# Tuning a minibinder against ribosomal protein uL22

The target, bacterial large ribosomal subunit protein uL22: MEAKAKLKFVRVAPRKMRKVLDLIRRKETEEALSILRFTSGRASPILQKLLRSALANAKVKENLYVAQATCDQGPTLSRWRPRSMGKANKIRKRTSHITIVLKEKQGESEVKSKKLKVKS

The starting design, an 85-residue minibinder: SVRERLKERIEEVLEIAEGVNVEDPEAYEELEELEDRLDDINKEAIKKMLDSGDEKEYKKLFKLLKRVYKKIEEMMEEYEEIQNQ

The two are predicted to dock like this:
């Protein structure tokens, strides 16, 4: 009924991760994979792998959609480099914790629509 | 056309990226800004492709996007290697 996969400490900033998660939220899994294949950037291959992991956890492989695609901020890695004075040489490496939840799309979206159209 | 304007924006990012000196301390921040611009272009391109239903019209655009992302990511890696040596 519900399949979940999580990935923590991903070295991609949450802002960048969320841009891609927004593209796939509420999509059927096959459409989400297609979107990810077209999407470039560091987040795409990570999310492709995570989405496939969630699919592998599912007992039913058909009629699934991305019910939840969320990103929480993980630890921020900050490094001060021994460099010349007066330069902003601090490198902040933000991390992300990602959760994808797949749910079985109620077959009722199609069935309910047909019944509503017939009655209306 | 929207696709042609997206292409021009990608080429603009590429041109700016090619001018970035990775030995410059400020290069990483500049590369991050360029990557942010690519993220916005990618989001719009995905939306337009889905709205049109015509993947063929956008195939070259996404190929160009992928190349520019890769260039920027390689430059960021080079920056980190230089700064960590």
């Amino acid at each position: 009924m519900e399949a979940k996969a999580k990935l923590k400490f991903v070295r991609v900033a949450p802002r960048k991760m969320r841009k891609v998660l927004d593209l796939i939220r509420r999509k059927e899994t096959e459409e989400a994979l297609s979107i990810l294949r077209f999407t470039s950037g560091r987040a795409s291959p990570i999310l492709q792998k995570l989405l496939r992991s969630a699919l592998a956890n599912a007992k039913v492989k058909e009629n699934l959609y991305v019910a939840q695609a969320t990103c929480d901020q993980g630890p921020t890695l900050s490094r001060w480099r021994p460099r010349s004075m007066g330069k902003a040489n601090k490198i902040r490496k933000r991390t992300s914790h990602i959760t994808i939840v797949l749910k079985e799309k109620q077959g009722e979206s199609e069935v309910k629509s047909k019944k509503l159209k017939v009655k209306s | 056309s929207v696709r042609e304007r997206l292409k021009e924006r990608i080429e603009e990012v590429l041109e700016i990226a090619e001018g970035v000196n990775v030995e410059d301390p400020e290069a990483y921040e500049e590369l991050e800004e360029l990557e942010d611009r690519l993220d916005d272009i990618n989001k719009e391109a995905i939306k337009k492709m889905l709205d049109s239903g015509d993947e063929k019209e956008y195939k070259k655009l996404f190929k160009l996007l992928k190349r520019v992302y890769k260039k920027i990511e390689e430059m960021m890696e080079e920056y980190e290697e230089i700064q960590n040596q």

The target site combines a basic patch (Arg15, Lys16, Lys19), a hydrophobic patch (Leu23, Ile35, Phe38) and a loop from Thr39 to Arg42. Another stretch, from Arg81 to Lys93, completes it. The binder meets this surface mainly with helices 2 and 3.

All structures and binding outcomes here are computational estimates, and none has been measured. Each trial makes one mutation in the best design so far, called the incumbent.

## 1. Phenylalanine 62 to alanine

Binder Phe62, in helix 3, rests against target Phe38. What happens when its ring is removed?

Prediction: Binding is expected to be far weaker, and the calculation cannot place the binder reliably. Alanine probably leaves a hollow where the two aromatic side chains met.

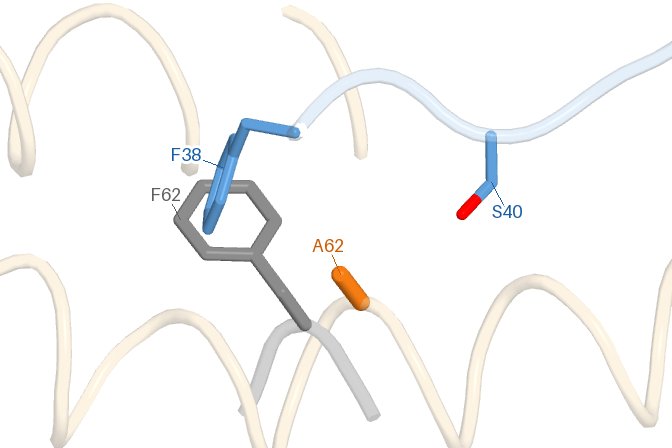
Phenylalanine 62 to alanine, with the old side chain in gray, the new one in orange, and target Phe38 and Ser40 in blue. Throughout, dashed lines are the polar contacts of just the one model drawn; the description keeps to bonds found in a majority of the models.

## 2. Glutamine 83 to methionine

Near the end of helix 3, binder Gln83 lies against target Arg81 and hydrogen-bonds to it through the backbone. How does methionine compare?

Prediction: The calculation favors it, and this design becomes the incumbent. Met83 only grazes Arg81, so the contacts do not explain the gain.

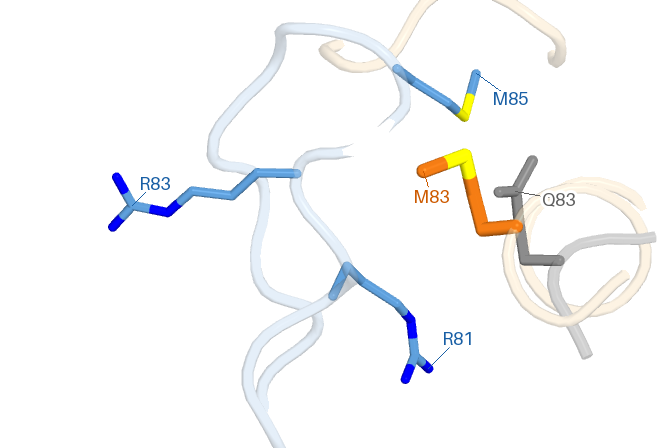
Glutamine 83 to methionine, beside target Arg81, Arg83 and Met85.

## 3. Leucine 50 to histidine

Binder Leu50, in helix 2, nestles against target Ile35. Can a polar ring take its place?

Prediction: Histidine is predicted to destabilize the complex severely, leaving no dependable binding arrangement. Isoleucine's side chain offers the ring nitrogens no hydrogen-bond partner, which may make them costly to bury.

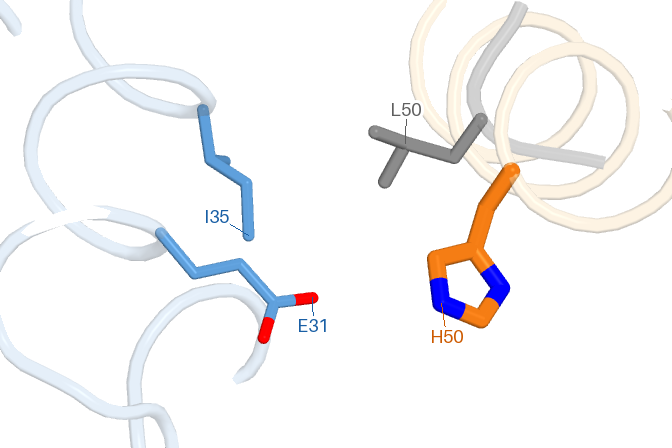
Leucine 50 to histidine, with target Glu31 and Ile35.

## 4. Lysine 43 to glutamine

In helix 2, binder Lys43 leans on target Leu23. What does a neutral amide do here?

Prediction: Computed binding is about the same, so lysine stays. Gln43 contacts target Lys19 and hydrogen-bonds to its backbone, apparently an even trade for the Leu23 contact.

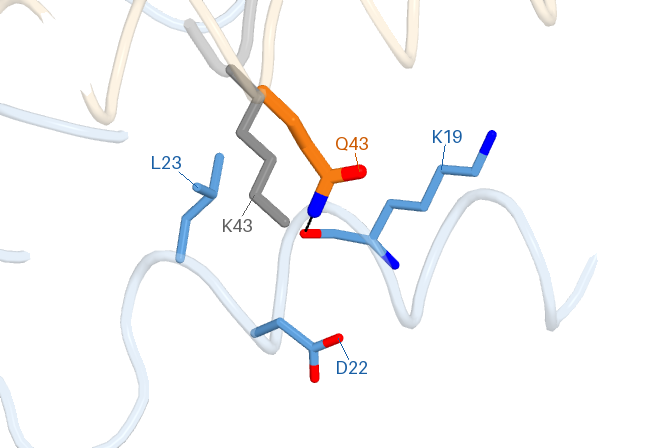
Lysine 43 to glutamine, with target Lys19, Asp22 and Leu23.

## 5. Isoleucine 46 to proline

In the incumbent, binder Ile46 reaches from helix 2 to target Ile35 and Phe38. How does proline fare?

Prediction: It is strongly disfavored by the calculation, which finds no convincing docked position. Proline lacks the backbone hydrogen that a helix needs, so it may distort helix 2 as well as remove hydrophobic contact.

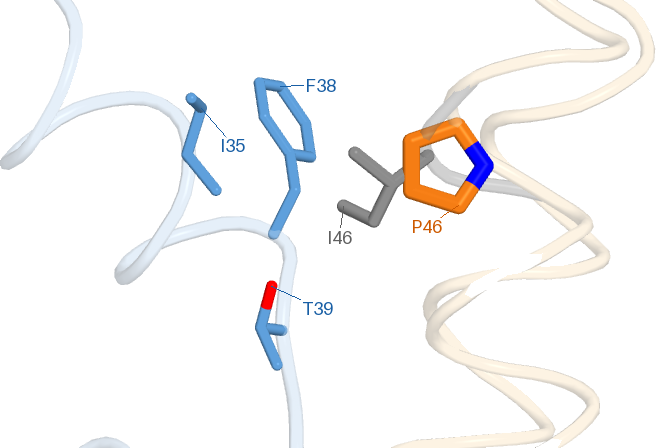
Isoleucine 46 to proline, near target Ile35, Phe38 and Thr39.

## 6. Aspartate 36 to glutamine

Binder Asp36, in helix 2, forms salt bridges with target Arg15, Lys16 and Lys19. Can a polar but uncharged residue serve?

Prediction: The mutation is expected to hurt badly, and the binder's placement becomes uncertain. Glutamine can hydrogen-bond but cannot offset the clustered positive charge, which is the likely problem.

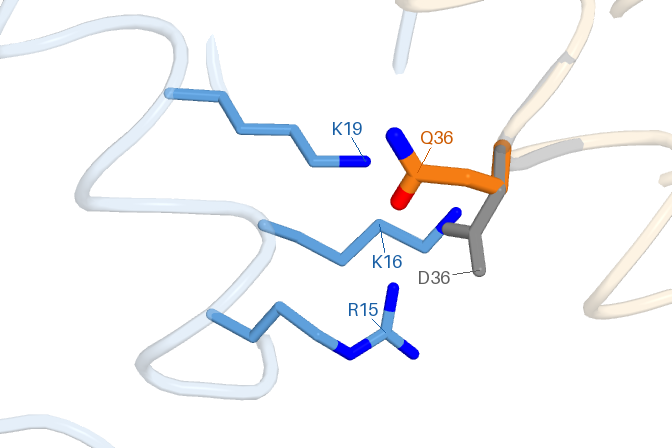
Aspartate 36 to glutamine, laid onto the earlier design's pose, with target Arg15, Lys16 and Lys19.

## 7. Lysine 66 to leucine

Binder Lys66, in helix 3, just brushes target Ser40. What if it becomes hydrophobic?

Prediction: Modelled binding is weaker, and lysine is kept. Leu66 also only brushes Ser40. Elsewhere, binder Asn42 gains a hydrogen bond to the target's Phe38 backbone and binder Ile46 meets target Thr39, while binder Leu50 loses target Ile35. That rearrangement may cost more than it returns.

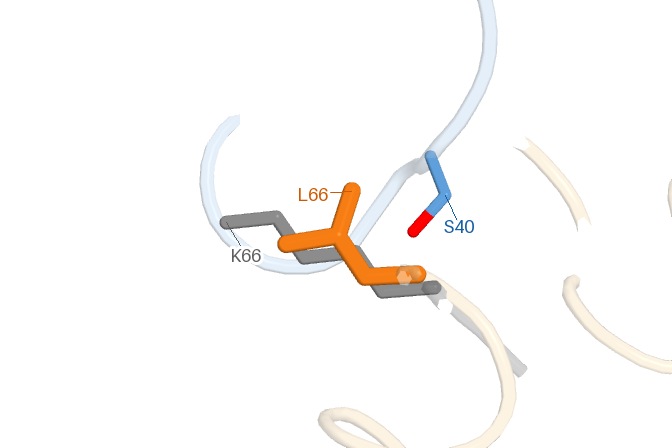
Lysine 66 to leucine, next to target Ser40.

## 8. Aspartate 36 to tyrosine

Binder Asp36 still pairs with target Arg15, Lys16 and Lys19. Could an aromatic ring, which can attract cations, do that job?

Prediction: Tyrosine is predicted to destabilize the complex greatly, and no trustworthy arrangement emerges. As with glutamine, the missing negative charge is the probable cause, perhaps compounded by bulk.

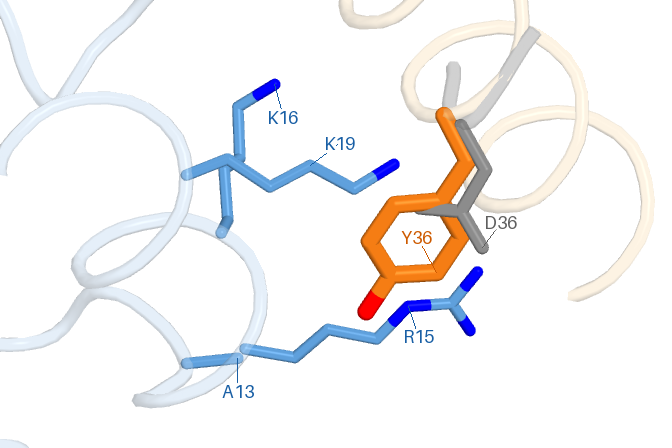
Aspartate 36 to tyrosine, with target Ala13, Arg15, Lys16 and Lys19.

## 9. Glutamate 80 to alanine

Binder Glu80, late in helix 3, lies along target Lys93 and forms a salt bridge with it. What follows from trimming it?

Prediction: Much weaker binding is expected. Ala80 makes no lasting target contact. Binder Glu35 also loses its salt bridge to target Arg42, binder Glu73 parts from that arginine, and binder Tyr69 leaves target Gly41. The Glu80 bridge may therefore help seat the wider interface.

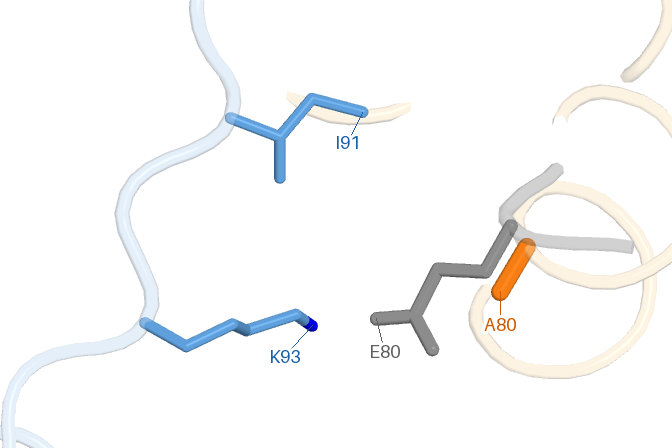
Glutamate 80 to alanine, with target Ile91 and Lys93.

## 10. Leucine 65 to arginine

Binder Leu65, in helix 3, has only glancing contact with target Ser40. How does a long, charged side chain do?

Prediction: The calculation heavily disfavors it and yields no reliable complex. So light a contact does not explain this. Leucine may support the binder's own fold, or arginine may be repelled by the basic target.

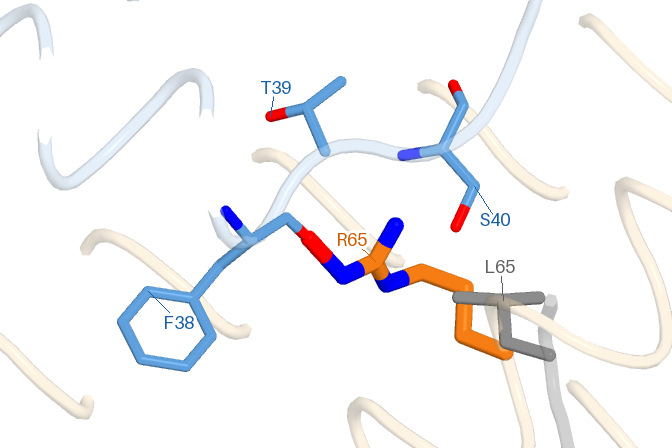
Leucine 65 to arginine, near target Phe38, Thr39 and Ser40.

## 11. Proline 25 to tryptophan

Pro25 sits in a binder loop, just within reach of target Asn89. What does a large aromatic residue change?

Prediction: It is expected to hurt, so proline stays. Trp25 does settle against Asn89, but the added contact may not repay the loss of proline's loop-stiffening ring.

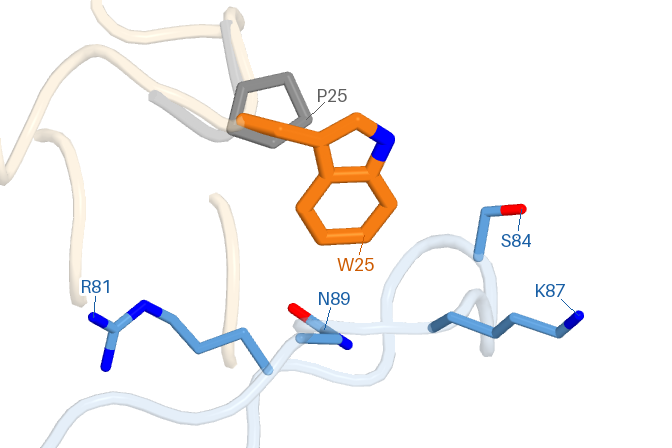
Proline 25 to tryptophan, with target Arg81, Ser84, Lys87 and Asn89.

## 12. Asparagine 42 to glutamine

Binder Asn42, in helix 2, touches target Thr39. What happens when its side chain grows by one carbon?

Prediction: The mutation is predicted to stabilize the complex and joins Met83 in the incumbent. Gln42 contacts target Thr39 and Ser40 and hydrogen-bonds to the Ser40 backbone, while binder Ile46 gains contact with Thr39. The extra length probably brings the amide within reach of the loop's backbone.

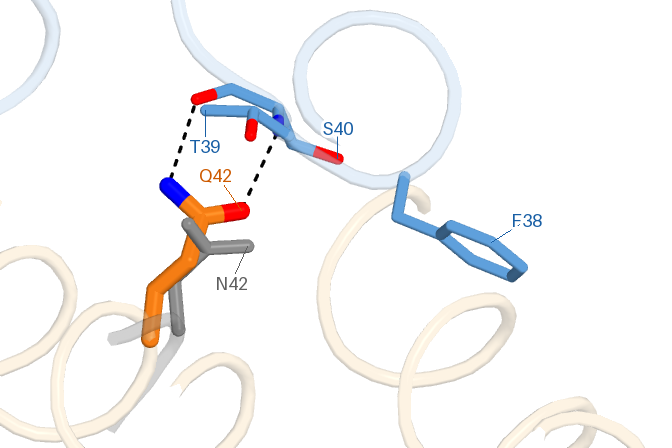
Asparagine 42 to glutamine, beside target Phe38, Thr39 and Ser40.

## 13. Lysine 43 to histidine

Binder Lys43 now only skims target Leu23. How does histidine compare?

Prediction: Computed binding is stronger, and His43 is carried forward. It fits against target Lys19 and Leu23 and hydrogen-bonds to target Asp22. Binder Met83 also gains contact with target Met85, though binder Asp39 loses its salt bridge to Lys19. Since neutral glutamine made little difference in an earlier incumbent, the ring's fit seems a likelier reason than charge removal alone.

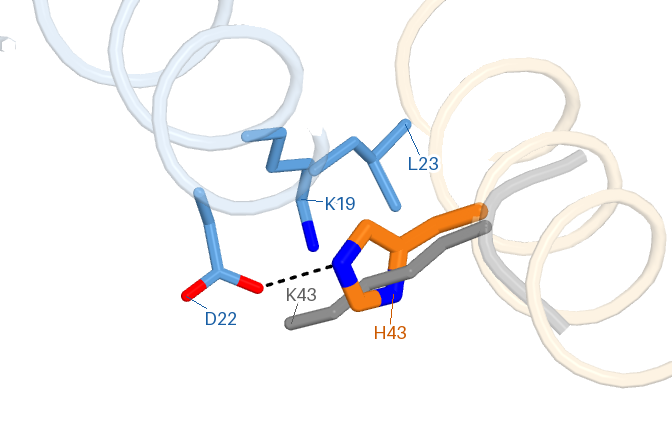
Lysine 43 to histidine, with target Lys19, Asp22 and Leu23.

## 14. Aspartate 36 to glutamate

In this incumbent, binder Asp36 forms salt bridges with target Arg15 and Lys16. What does a longer acid do?

Prediction: Modelled binding is essentially unchanged, and aspartate remains. Glu36 pairs only with Arg15. Set beside glutamine and tyrosine, this suggests that negative charge matters more here than exact length.

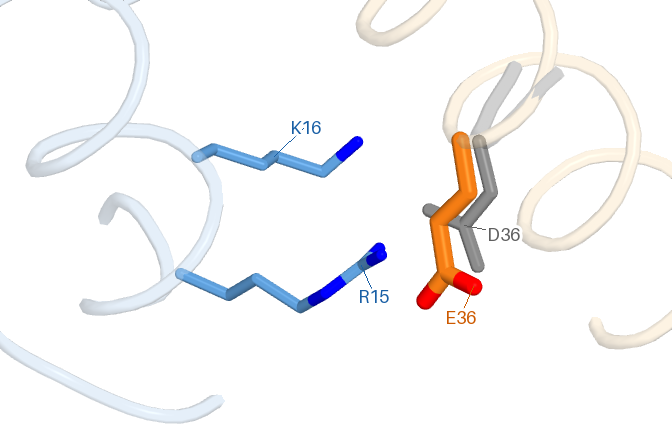
Aspartate 36 to glutamate, with target Arg15 and Lys16.

## 15. Lysine 47 to leucine

Binder Lys47, in helix 2, makes a salt bridge with target Asp22. How does a nonpolar replacement fare?

Prediction: The calculation has no clear preference, so the incumbent stands. Leu47 rests on target Leu23, but the salt bridge is gone, and binder His43 loses its hydrogen bond to Asp22 and its contact with target Lys19. The gains and losses plausibly cancel.

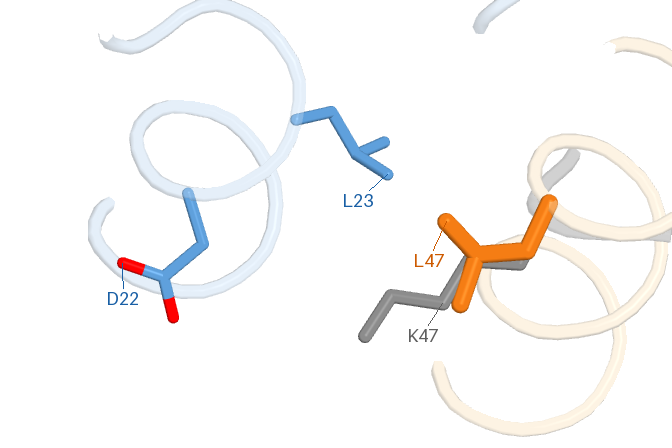
Lysine 47 to leucine, beside target Asp22 and Leu23.

## 16. Lysine 71 to valine

Binder Lys71, in helix 3, has no persistent contact with the target. What does valine do there?

Prediction: It is expected neither to help nor to hurt appreciably, and is not adopted. Val71 likewise stays clear of the target, which probably explains the result, although binder Met83 loses contact with target Met85.

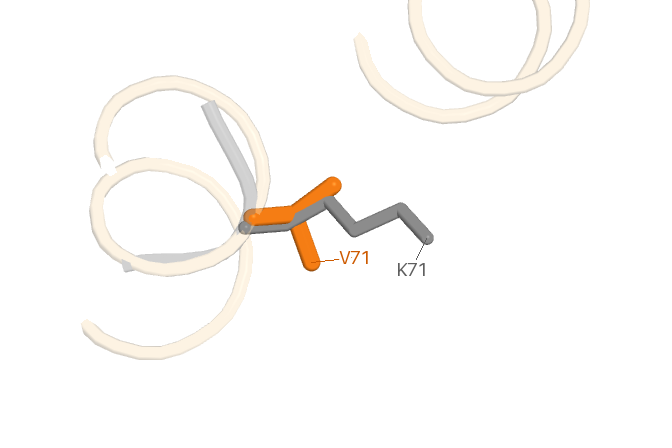
Lysine 71 to valine, with no target residue close enough to be drawn.

## The resulting design

The best design overall: SVRERLKERIEEVLEIAEGVNVEDPEAYEELEELEDRLDDIQHEAIKKMLDSGDEKEYKKLFKLLKRVYKKIEEMMEEYEEIMNQ

It carries glutamine 83 to methionine, asparagine 42 to glutamine and lysine 43 to histidine. Its predicted binding is far stronger than the starting design's, and its interface is modelled with confidence.

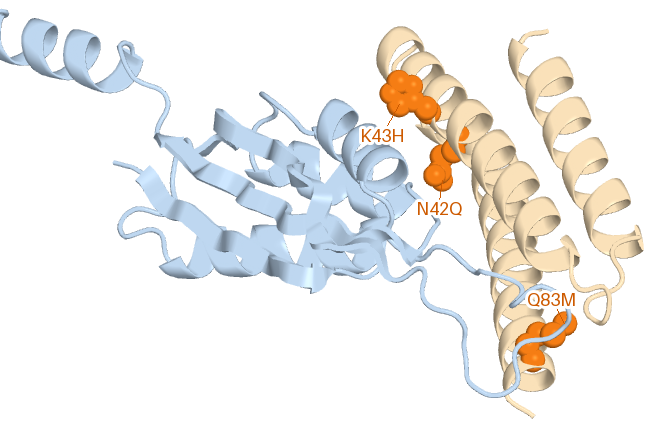
The whole final complex, with the target in pale blue, the binder in pale orange and the side chains that differ from the start as orange spheres.

## What uL22 wants from a binder

The predictions favor acids facing the target's basic residues: aspartate or glutamate at binder position 36, by the Arg15 patch, and glutamate at 80, by Lys93. They also favor substantial hydrophobic side chains, binder Ile46, Leu50 and Phe62, over the target's Leu23, Ile35 and Phe38.

Around these anchors, the calculation prefers glutamine at binder position 42, reaching the target's Ser40 backbone, and histidine at 43, fitting among target Lys19, Asp22 and Leu23. Methionine is favored at 83 for unclear reasons, while leucine at 47 and valine at 71 are tolerated.

The predictions argue against neutralizing the acids at binder positions 36 and 80, or placing proline at 46, histidine at 50 or alanine at 62. Even residues with little target contact deserve care: binder Pro25, Leu65 and Lys66 are each favored over the one replacement tried.